# Mutating a minibinder against a Devosia transcriptional activator domain

The starting design is a three-helix, 63-residue minibinder directed at a bacterial transcriptional activator domain-containing protein from Devosia.

Target sequence: MGTQAPHHTTIRLLGPCCLLVGNNLVQGVPASFFRIAAYLILSTPEQVQARSRLAALFWPNADDGKAAANLRQAVARIRHVQEDQGFTLIEANVSTLHLAPSADVYCDLIEMSRHIAGEVVLNPLELSRIYGGELLANQDGSGEEFEDWLSSKRNELLLHAVDGIAEGMRPGTRFTPAERSICARRLLELDPYREDAVCVLMEEAAERRHYARVNELYTSMRSVLSNELGVEPSPETRALYTSLMETVR

Starting design: SASLAYLIGALKILKRYAKNPGSSSQFNRSEEEIKELAGEVENPAAREKILDILAELREEKDK

Modelled complex:
């Protein structure tokens, strides 16, 4: 009866962080588990970090002895969660922590990082599902250095997500009109200023003769650009809207 | 088309570097990246807005 997914354990770091084991949301997962996992995945190709570096990074206002004690406590809590739930992601030795996912672990950020590295090819629809939102979305930074690192990584991941999803809208794509619309809608969720996505949706609505929808799309985009940037839609967007609405009798 | 959401995020990061005297190399690298990507923004008014904000941050950095 082997119909279960190959991943018993799911860790989401893109968007709200969570740990799912056997389809059950695990409560009480320490914030340090998510932060350390994200840091190990993204900070070096070896995915290994010195304990002293992590202690200083997450407890910058503590002296070295207190920071080291805080990290020891965090490692103990991480080990407890992993042992309780029967998976591995983070392993610790005397001087380092490293990433060591067990075979039953799926992690969205690991898959995303492999895509960025060219090790895995994710199509725009897969990328849309995997990129659930900003890295560590509901986590406050521990200190200025980690907060700076996190802000930079969030922006880099957003760019990769947006660029990849936009490929689903390119002229000549093999995606169906419905699939292109899914990509366009997702793209607007991630980048509210994407006039090309609005143009895709306006054309699709006009093909269905949903001209009230064409007007809603254009008006909403114009409002976002005006309110947030103080600009009007591009001449191309305005020309398309005018052209589509001229077919109304 | 260049991501305006990415560029706006990058400008926020750059603003923090502008306020920090010890971050000149970070500022210069980020400034160059933003200029390059801004050139790929298709909306001319949005491109100009991004470049105007960038110029203001350069003035703030140079005091």
């Amino acid at each position: 009866m082997g119909t279960q997914a190959p991943h018993h354990t799911t860790i989401r770091l893109l968007g709200p962080c969570c740990l799912l084991v056997g389809n059950n949301l695990v409560q009480g997962v320490p914030a340090s588990f998510f932060r350390i996992a994200a840091y190990l995945i993204l900070s070096t190709p070896e995915q290994v970090q010195a304990r002293s570096r992590l202690a200083a990074l997450f407890w910058p206002n503590a002296d070295d002895g207190k920071a080291a004690a805080n990290l020891r406590q965090a490692v103990a809590r991480i080990r407890h969660v992993q042992e309780d739930q029967g998976f591995t992601l983070i392993e610790a030795n005397v001087s380092t922590l490293h990433l060591a996912p067990s075979a039953d672990v799926y992690c969205d950020l690991i898959e995303m990082s492999r895509h960025i590295a060219g090790e895995v090819v994710l199509n725009p629809l897969e990328l849309s599902r995997i990129y659930g939102g900003e890295l560590l979305a509901n986590q406050d930074g521990s200190g200025e250095e980690f907060e700076d690192w996190l802000s930079s990584k969030r922006n880099e991941l957003l760019l990769h997500a947006v660029d990849g999803i936009a490929e689903g809208m390119r002229p000549g794509t093999r995606f169906t009109p419905a699939e292109r619309s899914i990509c366009a809608r997702r793209l607007l969720e991630l980048d509210p200023y994407r006039e090309d996505a609005v143009c895709v949706l306006m054309e699709e609505a006009a093909e269905r003769r949903h001209y009230a929808r064409v007007n809603e799309l254009y008006t909403s985009m114009r409002s976002v650009l005006s309110n947030e940037l103080g600009v009007e839609p591009s001449p191309e967007t305005r020309a398309l809207y005018t052209s589509l609405m001229e077919t109304v009798r | 088309s260049a991501s305006l959401a990415y560029l706006i995020g990058a400008l926020k990061i750059l603003k923090r570097y502008a306020k920090n005297p010890g971050s000149s190399s970070q500022f210069n690298r980020s400034e160059e990246e933003i200029k390059e990507l801004a050139g790929e923004v298709e909306n001319p008014a949005a491109r100009e807005k991004i470049l105007d904000i960038l110029a203001e941050l350069r003035e703030e950095k140079d005091k």

All structures and binding outcomes here come from computational prediction rather than measurement. Residues numbered up to 63 belong to the binder, and all higher numbers to the target.

The binder's first helix lies along a largely polar target helix. Y6 packs against N155 and L159 and hydrogen-bonds to N155 through its backbone, I13 rests on S151, S152 and N155, and R16 forms a salt bridge with D148. Near the N-terminus, S3 and the A5 backbone hydrogen-bond to D191, while L4, A5 and I8 gather around Y193. Further along the chain, the loop residue N43 and A45 of the third helix meet the target between V231 and S234.

Each mutant is compared with the working design, the best so far, which is initially the starting design.

## The loop at N43 and the first helix

The binder with S1→W/R16→Q/N43→H is predicted to be a far weaker hit than the working design. It has no reliable pose, so only the original contacts can be described. S1 makes a backbone hydrogen bond to R194, R16 pairs with D148, and N43 hydrogen-bonds to E195 and the E232 backbone. Glutamine lacks the charge for a salt bridge, and a histidine ring may not reproduce the geometry of the asparagine amide.

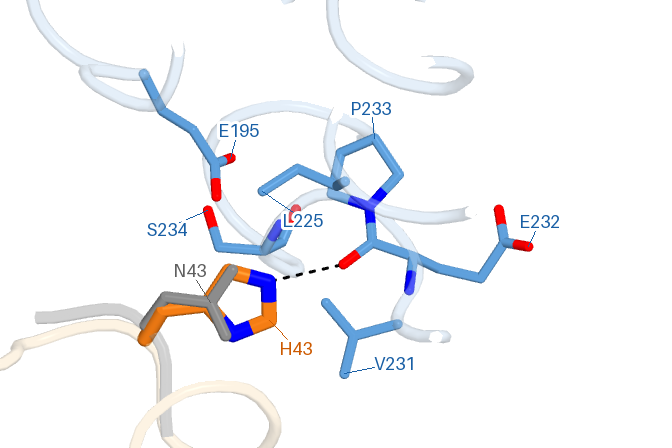
N43→H near E195 and E232, with the old side chain gray, the new one orange and target residues blue. These views use one predicted model apiece and draw its polar contacts as dashes; the discussion ignores those that don't recur across predictions.

The A10→L/A45→M/A46→P mutant underperforms the working design by a wide predicted margin, again without a dependable pose. A45 packs against V231, while A10 and A46 only graze N155 and V231. Larger side chains may crowd these spots, and proline could disturb the third helix.

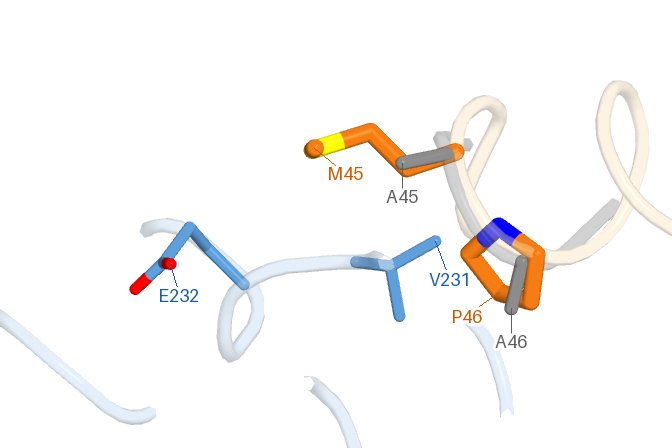
A45→M and A46→P beside V231 and E232.

Following G9→S/I13→H/R16→E, the modelled complex shows essentially unchanged binding, and the working design stays. None of the new residues holds a steady contact, and the Y6 backbone hydrogen bond disappears, although I8 gains packing against E228. The contacts do not explain this tolerance, which suggests that the D148 salt bridge is dispensable in some settings.

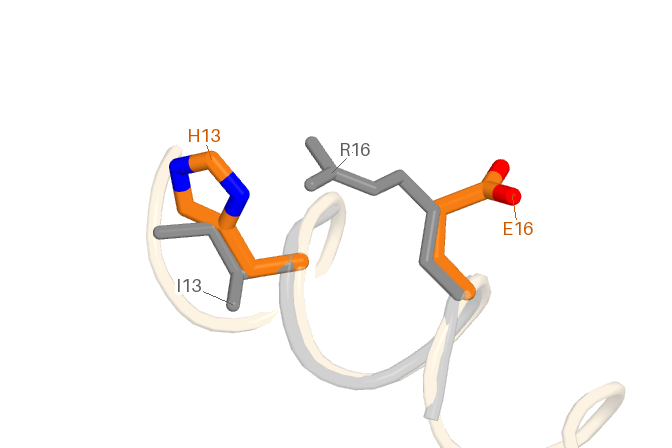
I13→H and R16→E, with the old binder laid onto the new pose and no target residue close enough to draw.

## The N-terminus and the face along N155

Predicted affinity decreases sharply following S1→A/L4→N/Y6→R, and no convincing pose emerges. L4 and Y6 originally cover Y193 and L159. A polar amide and a charged side chain are plausibly poor substitutes against these hydrophobic surfaces.

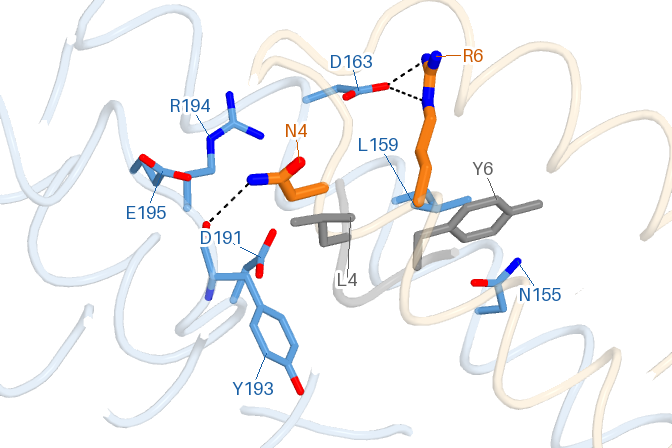
Y6→R and L4→N with N155, L159, D191 and Y193.

The S1→Q/Y17→F/A45→G change seems to help predicted binding, and this mutant becomes the working design. Q1 only brushes R194, where S1 had a backbone hydrogen bond, and G45 gives up most of the packing on V231. Position 17 has no steady target contact with either ring. These lighter contacts do not account for the gain.

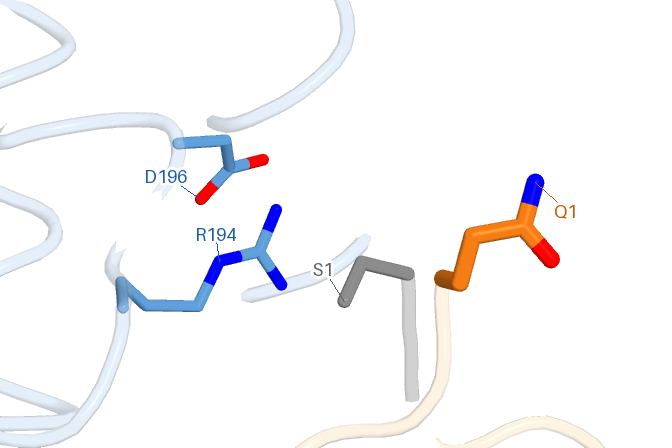
S1→Q beside R194 and D196.

The Y6→F/I13→V/R16→M mutant shows much poorer predicted binding. F6 keeps the tyrosine's contacts with N155 and L159, and L4 gains a backbone hydrogen bond to D191. However, the shorter V13 scarcely reaches S151, and M16 lies against D148 without a salt bridge. Since an earlier mutant tolerates losing the contacts at both 13 and 16, the missing tyrosine hydroxyl may also matter.

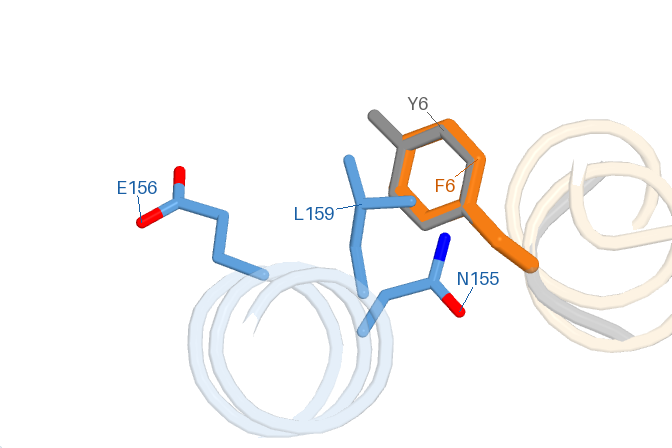
Y6→F against N155, E156 and L159.

The binder with I8→L/A10→Y/I13→V is modelled as a weaker hit than the working design. L8 still packs on Y193 and L229, V13 still meets S151, and Y10 makes no more of N155 than alanine does. R16 even gains a hydrogen bond to S151, so the contacts leave the decline unexplained.

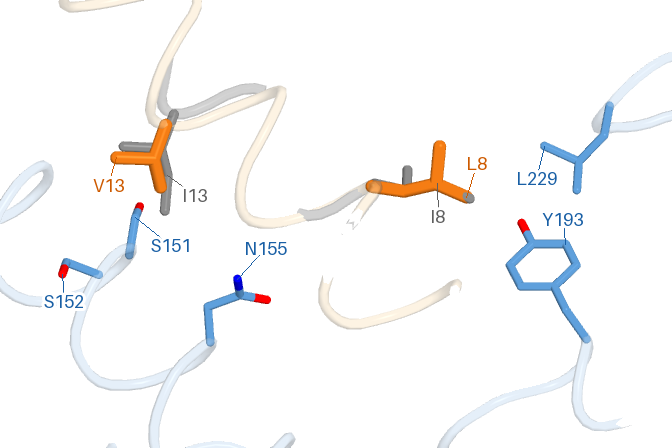
I8→L and I13→V with S151, N155, Y193 and L229.

With G9→S/I13→V/A46→K, the binder is predicted to fall far short of the working design and adopts no trustworthy pose. G9 and A46 sit at the margins of N155 and V231, and I13 packs on S151. S9 is tolerated in an earlier mutant, so suspicion falls more on the long, charged K46 or on V13, now present in three unfavorable mutants.

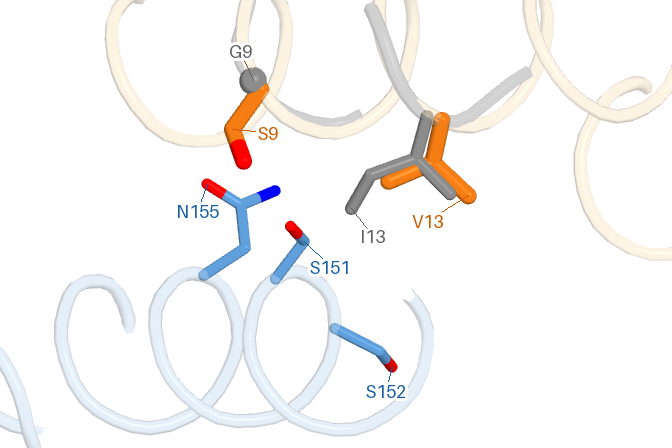
I13→V and G9→S near S151, S152 and N155, with the mutant laid onto the earlier design's pose.

## Around D191, Y193 and L229

Following S3→Y/I8→L/K49→M, the complex shows severely impaired binding in the prediction. Y3 packs on L159 but forfeits the serine's hydrogen bond to D191. L8 keeps Y193 and loses L229, which M49 now packs against where lysine only grazed it. A2 adds a backbone hydrogen bond to R194. The new contacts may be poor compensation for a small hydroxyl donor placed at the D191 carboxylate.

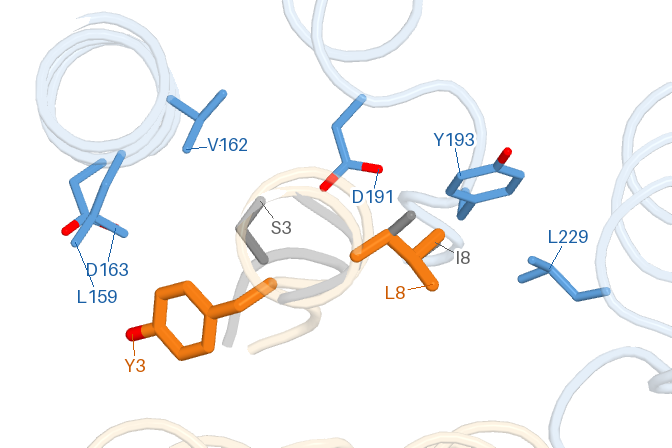
S3→Y and I8→L among L159, D191, Y193 and L229.

Computed affinity drops steeply following Y6→K/N43→S/K49→F, leaving no well-defined pose. Lysine removes the ring that covers L159, and serine is probably too short to span E195 and the E232 backbone as N43 does. F49 adds a bulky ring where lysine only skims L229 and V231.

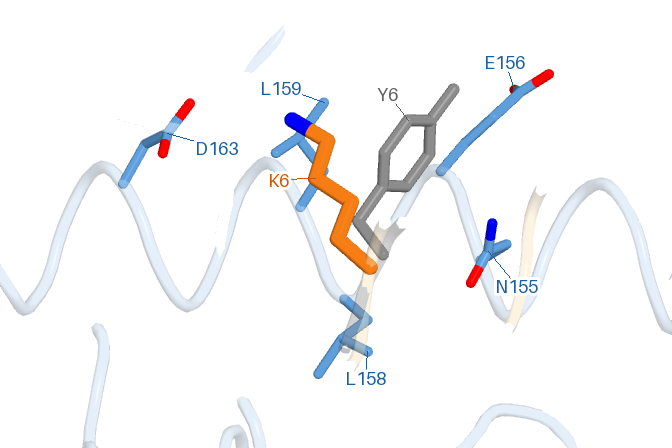
Y6→K near N155 and L159, with the mutant laid onto the earlier design's pose.

The Q1→I/I8→V/G9→F change seems to hurt predicted binding badly. I1 remains peripheral, and the smaller V8 retains Y193 but no longer reaches L229. F9 packs on S151 and N155, while Y6 loses its backbone hydrogen bond and its L159 contact, and I13 leaves S151. A large ring in place of glycine may wedge the two helices apart.

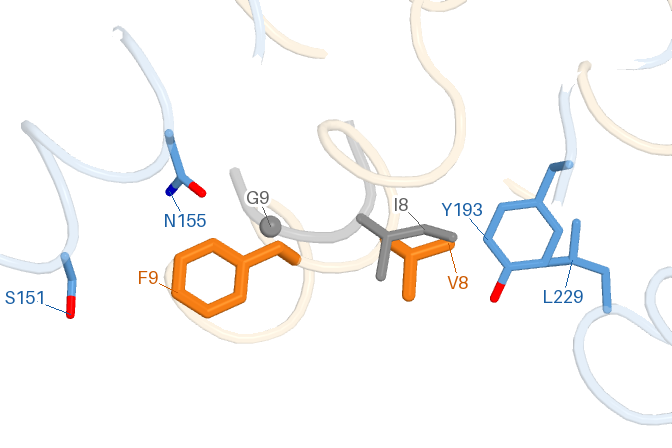
I8→V and G9→F with S151, N155, Y193 and L229.

## The acidic patch at D148 and other polar contacts

The R16→K/E33→D/E60→I mutant shows about the same predicted binding and is not carried forward. K16 preserves the salt bridge to D148, as befits another long, positively charged side chain. Positions 33 and 60 have no steady target contact before or after, and Q1 picks up packing on D196.

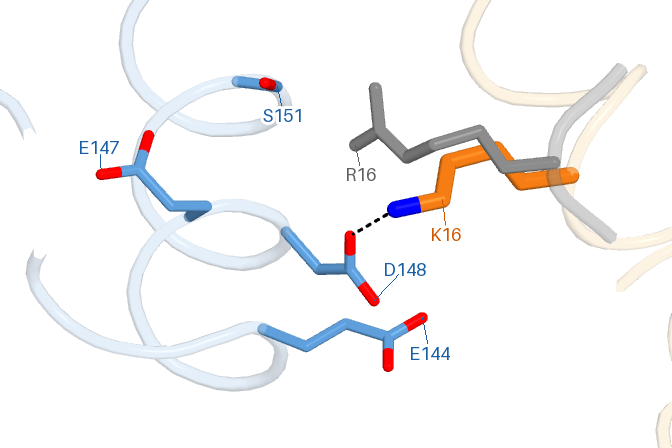
R16→K facing E144, E147, D148 and S151.

The binder with A5→I/I13→N/R16→T is expected to be a weaker hit than the working design. I5 adds packing on L158 to the contacts with D191 and Y193, but its backbone no longer hydrogen-bonds to D191. N13 and T16 both lose touch with the target. Because similar losses at 13 and 16 are tolerated earlier, the branched side chain at 5 is a plausible contributor.

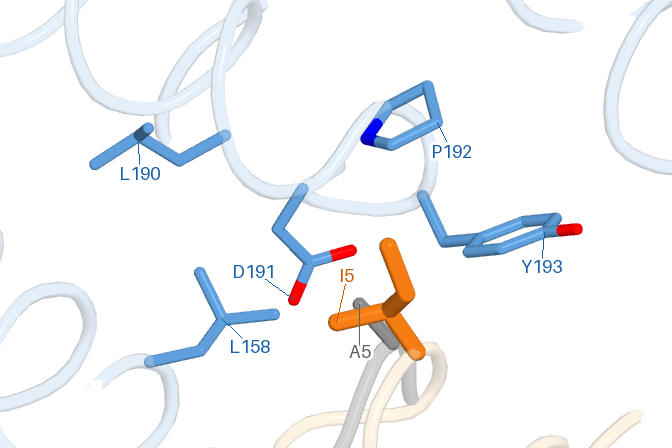
A5→I among L158, D191 and Y193.

The I8→A/I13→M/N43→K mutant is predicted to underperform the working design heavily, and its placement is uncertain. Alanine is probably too small to bridge Y193 and L229, and methionine changes the shape presented to S151. Lysine could complement E195 in charge, but it lacks the compact amide with which N43 makes two hydrogen bonds.

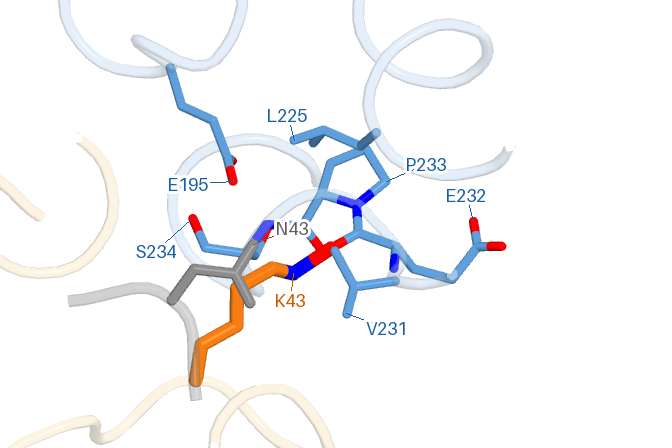
N43→K near E195, E232 and S234.

Following Y6→E/P44→A/K49→Q, modelled binding is greatly impaired, and the binder cannot be placed with confidence. P44 and K49 contribute only glancing contacts, to P235 and to L229 and V231 respectively. Glutamate at 6 replaces the ring on L159 with a negative charge near E156 and D163, a likely mismatch.

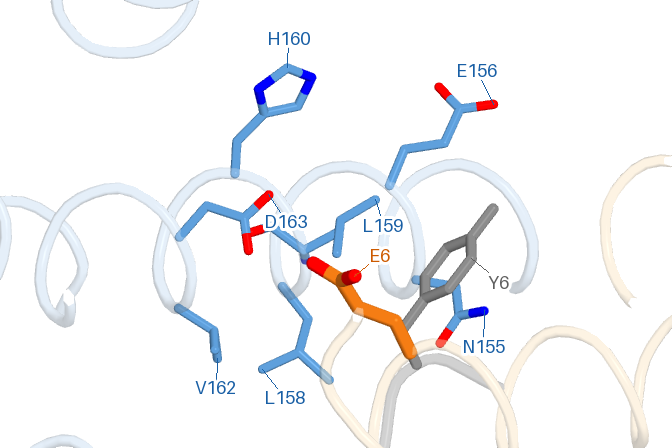
Y6→E near N155, E156, L159 and D163, with the mutant laid onto the earlier design's pose.

Predicted affinity increases following I8→L/G9→N/N20→R, and this mutant becomes the working design. L8 maintains the packing on Y193 and L229. N9 packs against N155 and hydrogen-bonds to it, where glycine hardly touches. R20 reaches from a loop position with no previous steady contact to form salt bridges with E144 and D148, and R16 gains a hydrogen bond to S151. The added polar contacts plausibly explain the gain, although no mutant separates them.

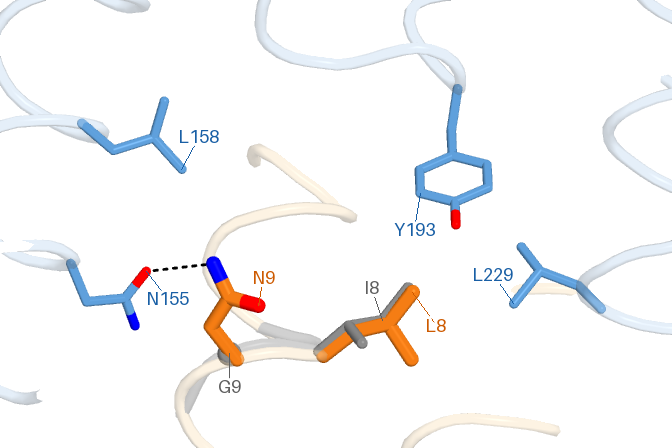
I8→L and G9→N with N155, L158, Y193 and L229.

The Q1→H/Y6→M/R16→N change seems to hurt considerably in the model. H1 shifts its light contacts from R194 and D196 to L159 and D163. M6 still packs on N155 and L159 but loses the backbone hydrogen bond, and N16 lets go of D148 and S151. The unmutated N9 also loses N155. Despite added packing between A5 and Y193, the first helix appears less well seated.

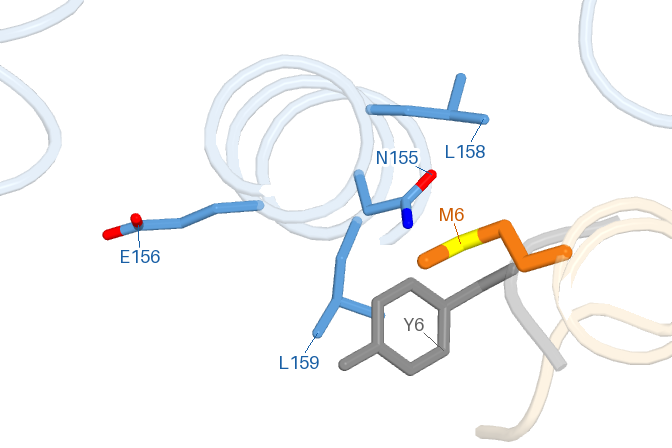
Y6→M against N155, L158 and L159.

## The resulting interface

The best design overall carries S1→Q/I8→L/G9→N/Y17→F/N20→R/A45→G. It is predicted to bind better than the starting design, and its interface is modelled with confidence.

Final design: QASLAYLLNALKILKRFAKRPGSSSQFNRSEEEIKELAGEVENPGAREKILDILAELREEKDK

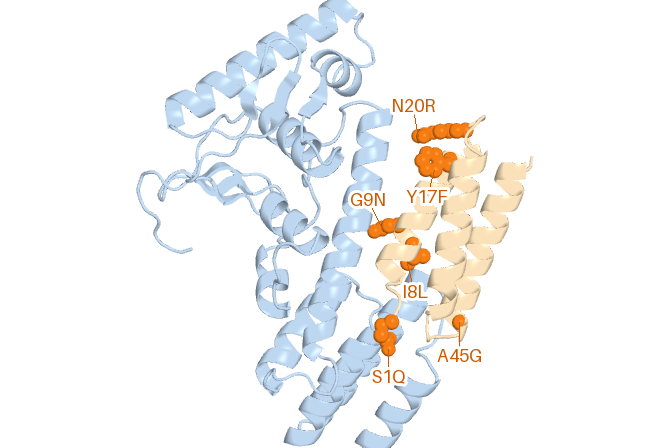
The whole final complex, with the target pale blue, the binder pale orange and side chains that differ from the start as orange spheres.

Every mutant combines three mutations, so preferences at single positions are inferences. The predictions favor keeping Y6 against N155 and L159, and N43 against E195 and the E232 backbone, since every mutant that replaces either fares far worse. Around D191 and Y193, they favor a small hydrogen-bond donor at 3, leucine at 4, alanine at 5, and leucine or isoleucine at 8 to reach L229 as well.

Along the target helix, the predictions favor an amide at 9 to pair with N155, isoleucine at 13 over S151, and positive charges at 16 and 20 facing D148 and E144, although 13 and 16 tolerate some change. They disfavor charge at 6, large rings at 3 or 9, and shorter side chains at 8.